# A helical minibinder against ribosomal protein uL23

The starting design was a 63-residue minibinder that laid two helices against large ribosomal subunit protein uL23 from a Planctomycetota bacterium. All structures and binding outcomes here were computed predictions, not laboratory measurements.

Target: MQSSEAYEIIQKPVLTEKSTSEQENANVYRFEVAGGANRIEIKQAVEMLFEVKVEKVNTMVRNGKMRRRGASYFRTPSKKIALVQLADGNKIDLL

Starting design: DLERLRRLLKRAAYAIANAIRIVEYAYRDGGSRREIRLAIRMGTTIIRNAIRRFRKELEELLA

In silico complex, binder last:
């Protein structure tokens, strides 16, 4: 994997009360990722970007929200979320 | 050689550009102040690591 491709996979960190607890208690970080990225690509990208060792990656899809536009409604796009568990002794300084 | 140096510079430039894009995306996605601050910290970490890697590889190239 080229380094330029890794930067396109990890799109932004996810902040929730659950994600804060997961970082403190289980060394798990949540990222929004490109919809086409698989777990192997996500692991490689995180390891490259943050210079850490990743223990495992799980992915899930978060449904879009219903939004109002004038008199009509639409659903925002679904987002792919990665839960990235770092190996012991590794951390990312986000919070 | 010159081609190796160009590749090192390009990798560092990509890291910086993507750190900026991460912050921009957080704004465009309607992020709260806390979410934008988090994106900035993520971007800063990416840049710091990229600069460290660039300097290490440059020293190896010139050794």
């Amino acid at each position: 994997m080229q380094s330029s491709e890794a930067y396109e996979i990890i799109q932004k960190p996810v902040l929730t009360e659950k994600s804060t607890s997961e970082q403190e208690n289980a060394n798990v970080y949540r990222f929004e990722v490109a919809g086409g990225a698989n777990r192997i690509e996500i692991k490689q990208a995180v390891e490259m970007l943050f210079e850490v060792k990743v223990e495992k990656v799980n992915t899930m899809v978060r449904n879009g929200k219903m939004r109002r536009r004038g008199a009509s409604y639409f659903r925002t796009p679904s987002k792919k979320i990665a839960l990235v568990q770092l190996a012991d002794g590794n951390k990312i300084d986000l919070l | 050689d010159l081609e190796r140096l160009r590749r090192l510079l390009k990798r560092a430039a990509y890291a910086i550009a993507n750190a900026i894009r991460i912050v921009e995306y957080a704004y465009r996605d309607g992020g709260s102040r806390r979410e934008i601050r988090l994106a900035i910290r993520m971007g800063t970490t990416i840049i710091r690591n990229a600069i460290r890697r660039f300097r290490k590889e440059l020293e190896e190239l010139l050794a």

The binder's first helix ran past the target's Tyr7, Gln11 and Lys12. On its second helix, Leu38 and Met42 covered a hydrophobic patch that included target Pro13, Leu15, Phe31, Phe50 and Leu94. Around the edges, binder arginines paired with the target's Glu51 and Asp93. This design was the initial reference, and any design that outscored the reference took its place.

## The hydrophobic patch and its borders

The first design combined E35D and N49E, and computed binding went down sharply. Binder Glu35 had rested against target Leu15, while binder Asn49 had hydrogen-bonded to the backbone of target Leu49. The variant could not be placed reliably. A new negative charge beside target Glu51 may have been unfavorable, but the two replacements were not separated.

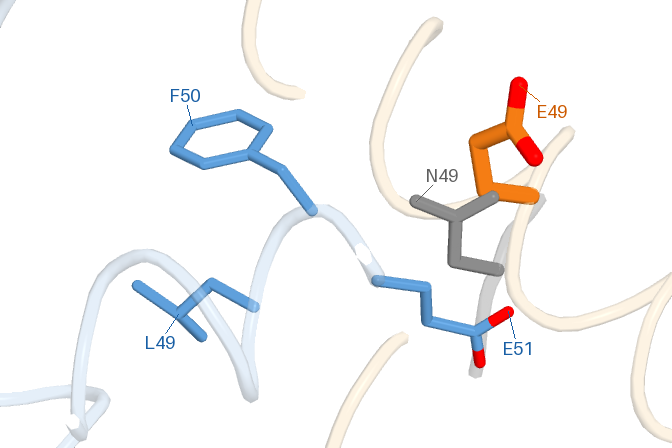
N49E beside target Leu49, Phe50 and Glu51, with the old side chain in gray, the new one in orange and target residues in blue. Throughout, dashed lines are the polar contacts of just the one model drawn; a bond that most other predictions lack is treated as absent in the text.

N18H, L38Y and K56R together were predicted to be beneficial, and all three were kept. Binder His18 added hydrogen bonds to the backbone of target Tyr7 and Ile10. Binder Tyr38 retained leucine's contacts, reached target Val14 and hydrogen-bonded to target Gln23, while Arg56 only grazed the target's Glu51.

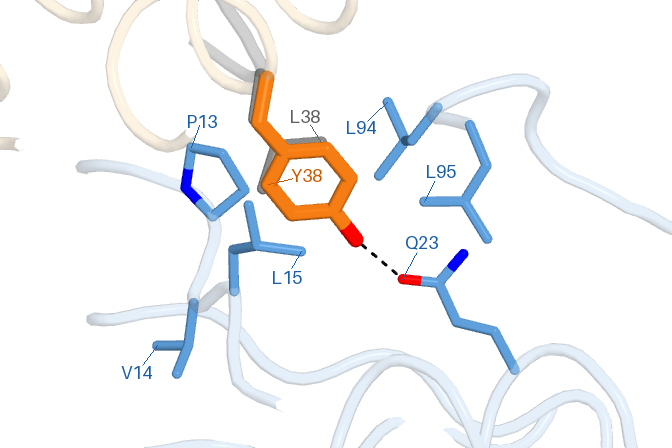
L38Y among target Pro13, Val14, Leu15, Gln23 and Leu94.

Y25N scored above that design and became the reference. The binder's tyrosine had lain against target Gln11 and Lys12 and hydrogen-bonded to Glu32. Asparagine stayed against Lys12 but bonded to the backbone of Gln11, suggesting that a short amide suited this stretch of strand.

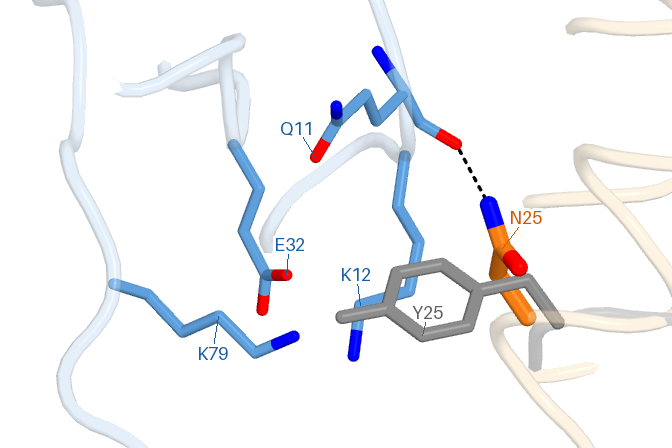
Y25N near target Gln11, Lys12 and Glu32.

Y38L, a return to the original residue, was predicted to bind more weakly. Leucine still covered the patch but gave up target Val14 and the hydrogen bond to Gln23. Tyrosine's longer reach and polar tip probably mattered, and it stayed.

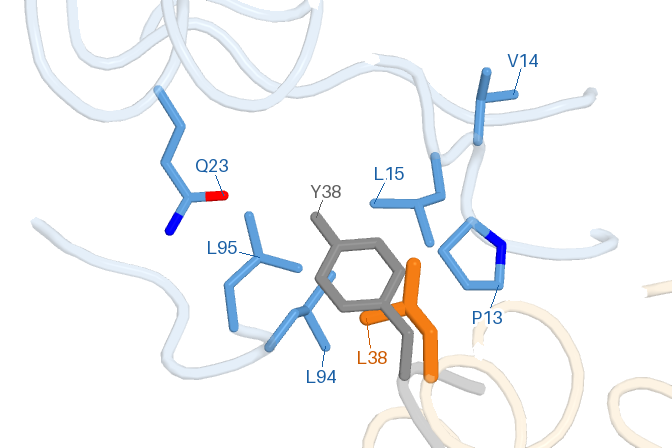
Y38L with target Pro13, Val14, Leu15 and Gln23.

M42L was predicted to be neutral, so methionine remained. Both side chains sat against the target's Pro13, Phe31, Phe50 and Leu94, a pocket that apparently accepted either of these similarly sized nonpolar residues.

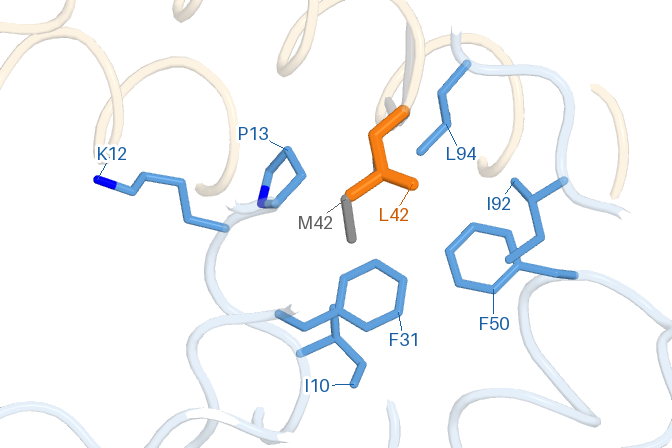
M42L surrounded by target Pro13, Phe31, Phe50 and Leu94.

With Y38E, computed binding fell steeply, and no dependable binding arrangement emerged. Glutamate removed the aromatic ring and would have put a charge among target Pro13, Leu15 and Leu94, probably at a high cost in lost hydration.

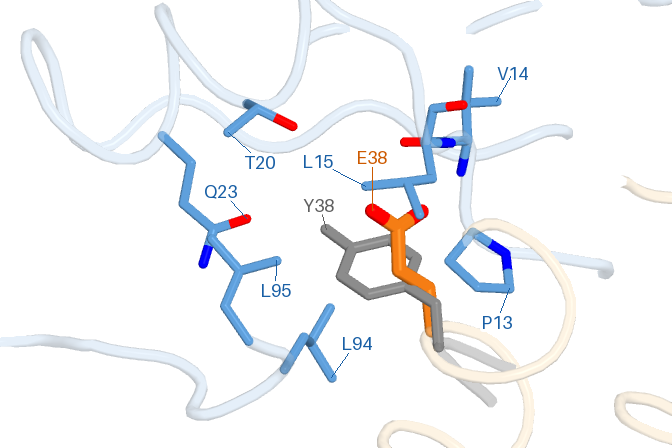
Y38E overlaid on the earlier design's pose, near target Pro13, Leu15, Gln23 and Leu94.

## From the target's Tyr7 to its C-terminal tail

A design carrying R11L, H18F, R34E and R53D scored far below the reference. Binder Phe18 still touched target Tyr7 and Ile10 but could not make histidine's hydrogen bonds to their backbone. Binder Asp53 brought a like charge near target Glu51, and binder Glu34 loosened the contact with target Leu15. Position 11 remained marginal. The missing bonds and the repulsion were plausible causes, though neither was isolated.

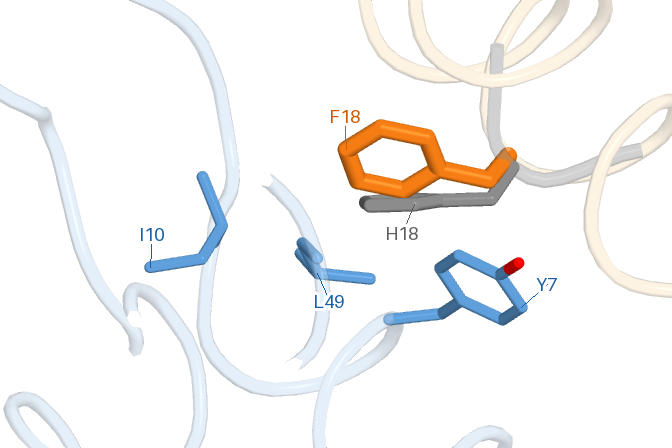
H18F beside target Tyr7, Ile10 and Leu49.

A39L was predicted to be strongly deleterious. The binder's alanine had fitted against target Pro13, whereas the leucine variant had no trustworthy placement. There was probably little room for more than a methyl group.

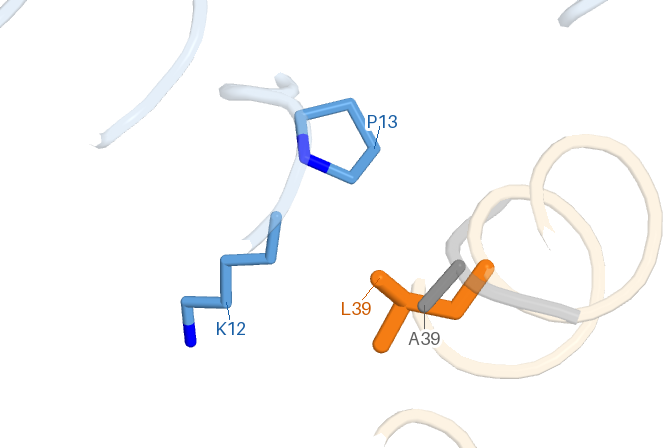
A39L facing target Lys12 and Pro13.

R41L was predicted to destabilize the complex. Arginine had held the target's tail through a salt bridge to Asp93 and hydrogen bonds to the backbone of Leu94 and Leu95. Leucine could supply neither and merely brushed Leu94, which likely explained the loss. The Y25N design remained the reference.

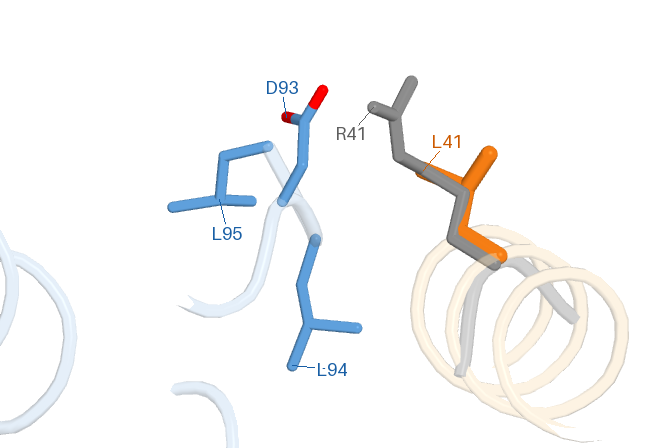
R41L next to target Asp93, Leu94 and Leu95.

## Around the target's Lys12 and Phe50

When Y14M, I22V, R34E and T45A came together, computed binding went up, and all four were carried forward. Binder Met14 reached target Ser4 as well as Tyr7, and binder Val22 settled against target Lys12, which isoleucine had only skimmed. Ala45 preserved the binder's contact with target Phe50. However, binder Glu34 hardly reached target Leu15, and binder Arg41 lost its salt bridge, so the contacts offered no single explanation.

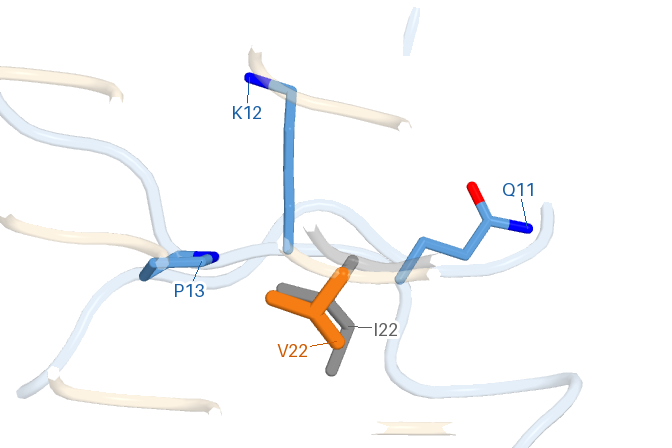
I22V alongside target Gln11, Lys12 and Pro13.

The combination of R21K, D29E and Y38F was predicted to bind far more weakly. Binder Phe38 kept the ring's packing but lost the hydrogen bond to target Gln23. Binder Lys21 found no steady partner, and nearby Asn25 let go of target Gln11 and Lys12. Binder Glu29 formed salt bridges with both Lys12 and Lys79 of the target, evidently without compensating. No one replacement could be blamed.

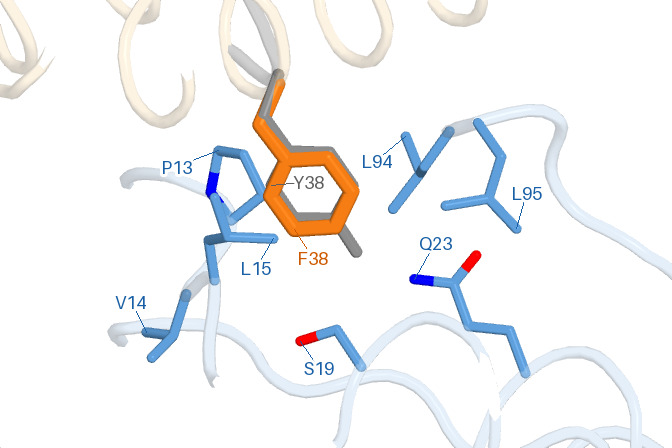
Y38F among target Pro13, Val14, Leu15, Gln23 and Leu94.

I46L was predicted to stabilize the complex and joined the reference. Isoleucine had touched only target Phe50, while leucine also reached its neighbor Leu49. Branching farther from the backbone seemed to fit better, even though binder Ala45 lost its contact with Phe50.

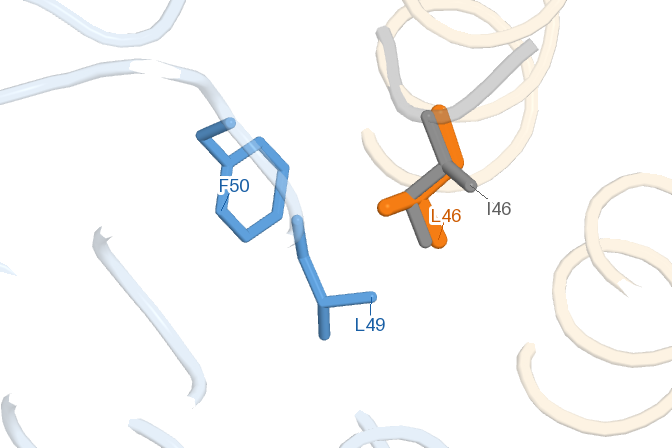
I46L against target Leu49 and Phe50.

## The rim and the strand at Pro13

E57G left computed binding about the same and was not retained. Neither glutamate nor glycine made a lasting contact with the target.

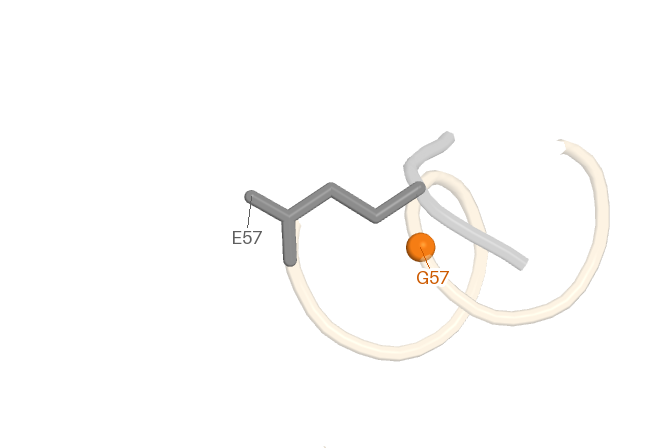
E57G, with no target residue close enough to be drawn.

Paired in one design, A15D and A26T scored above the reference and were adopted. Where alanine had simply leaned on target Tyr7, binder Asp15 added hydrogen bonds to it through both side chain and backbone. Binder Thr26 only lightly touched target Lys12 and Pro13. The new bonds were an appealing explanation, but other contacts also rearranged, and neither replacement was tried alone.

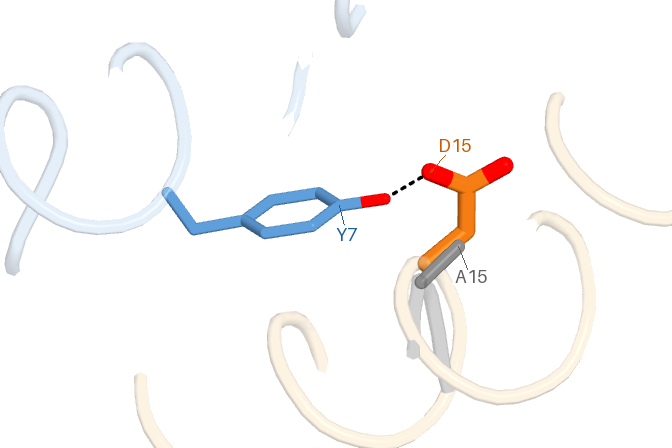
A15D beside target Tyr7.

A39M with R48D was predicted to destabilize the complex severely. Binder Met39 pressed against target Lys12 as well as Pro13, and the binder shifted, losing some contacts with target Tyr7. Binder Asp48 gave up arginine's salt bridge to target Asp93 and its packing against Leu95. Crowding at position 39 would agree with A39L, although the charge reversal could also have contributed.

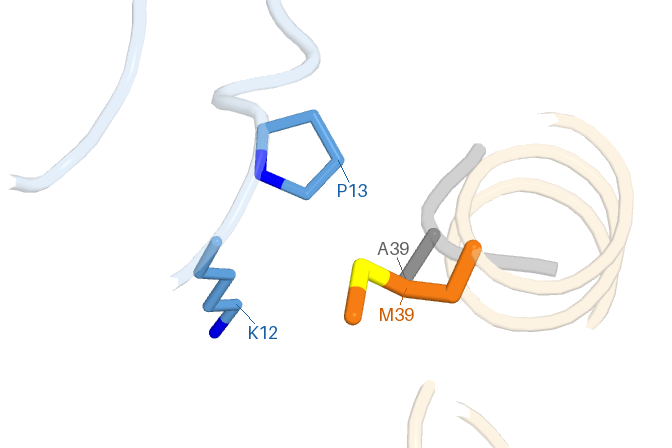
A39M facing target Lys12 and Pro13.

## Along the second helix

N49A was predicted to bind more tightly and became the reference. By then, the binder's asparagine had been hydrogen-bonding to the backbone of target Phe50. Alanine dropped that bond and kept the packing. The contacts did not explain the gain, though a partly buried amide may have cost more than its bond returned.

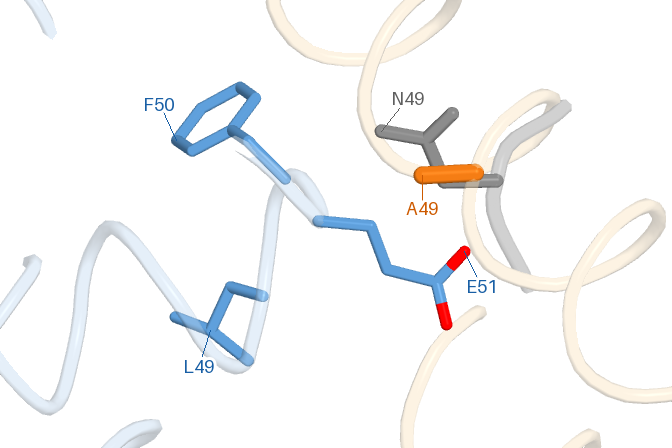
N49A near target Leu49, Phe50 and Glu51.

Y38F combined with A49N scored below the reference. Binder Phe38 touched target Gln23 without hydrogen-bonding to it, and binder Asn49 lay against target Phe50. Undoing the previous replacement could account for the decline by itself, so the value of tyrosine's hydroxyl remained unproven.

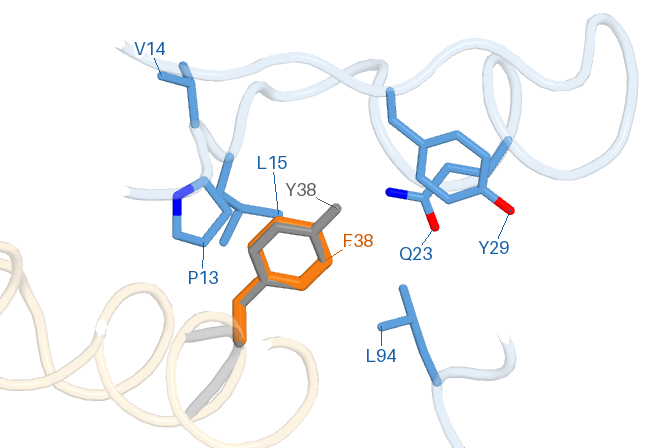
Y38F with target Pro13, Leu15, Gln23 and Leu94.

## The whole interface

The best design was the reference established by N49A, which scored far above the start and had a confidently predicted interface. It carried Y14M, A15D, N18H, I22V, Y25N, A26T, R34E, L38Y, T45A, I46L, N49A and K56R.

Final design: DLERLRRLLKRAAMDIAHAIRVVENTYRDGGSREEIRYAIRMGTALIRAAIRRFRRELEELLA

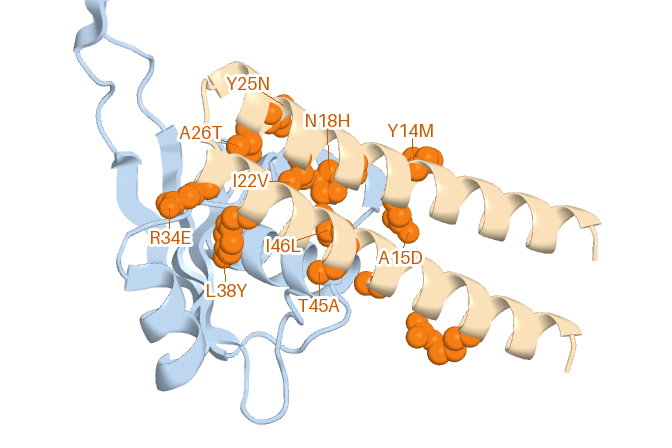
The final complex, with the target in pale blue, the binder in pale orange and side chains that differ from the start as orange spheres.

The predictions favored a closely fitted, mostly nonpolar face on the binder's second helix. That meant tyrosine at 38 to cover the patch and reach target Gln23, methionine or leucine at 42, leucine at 46, and small alanines at 39 and 49. Arginine at 41 suited the target's tail, and the best design also paired arginines at 48, 53 and 56 with target Asp93 and Glu51.

On the first helix, the favored designs offered hydrogen-bonding side chains: Asn25 and His18 for the target's backbone, and Asp15 for target Tyr7. Of these, only Asn25 was tested alone.

The predictions argued most clearly against bulk at binder position 39, a negative charge at 38 and leucine in place of Arg41. Acidic residues at 48, 49 and 53, near the target's own carboxylates, also looked worth avoiding, though each appeared only alongside other replacements.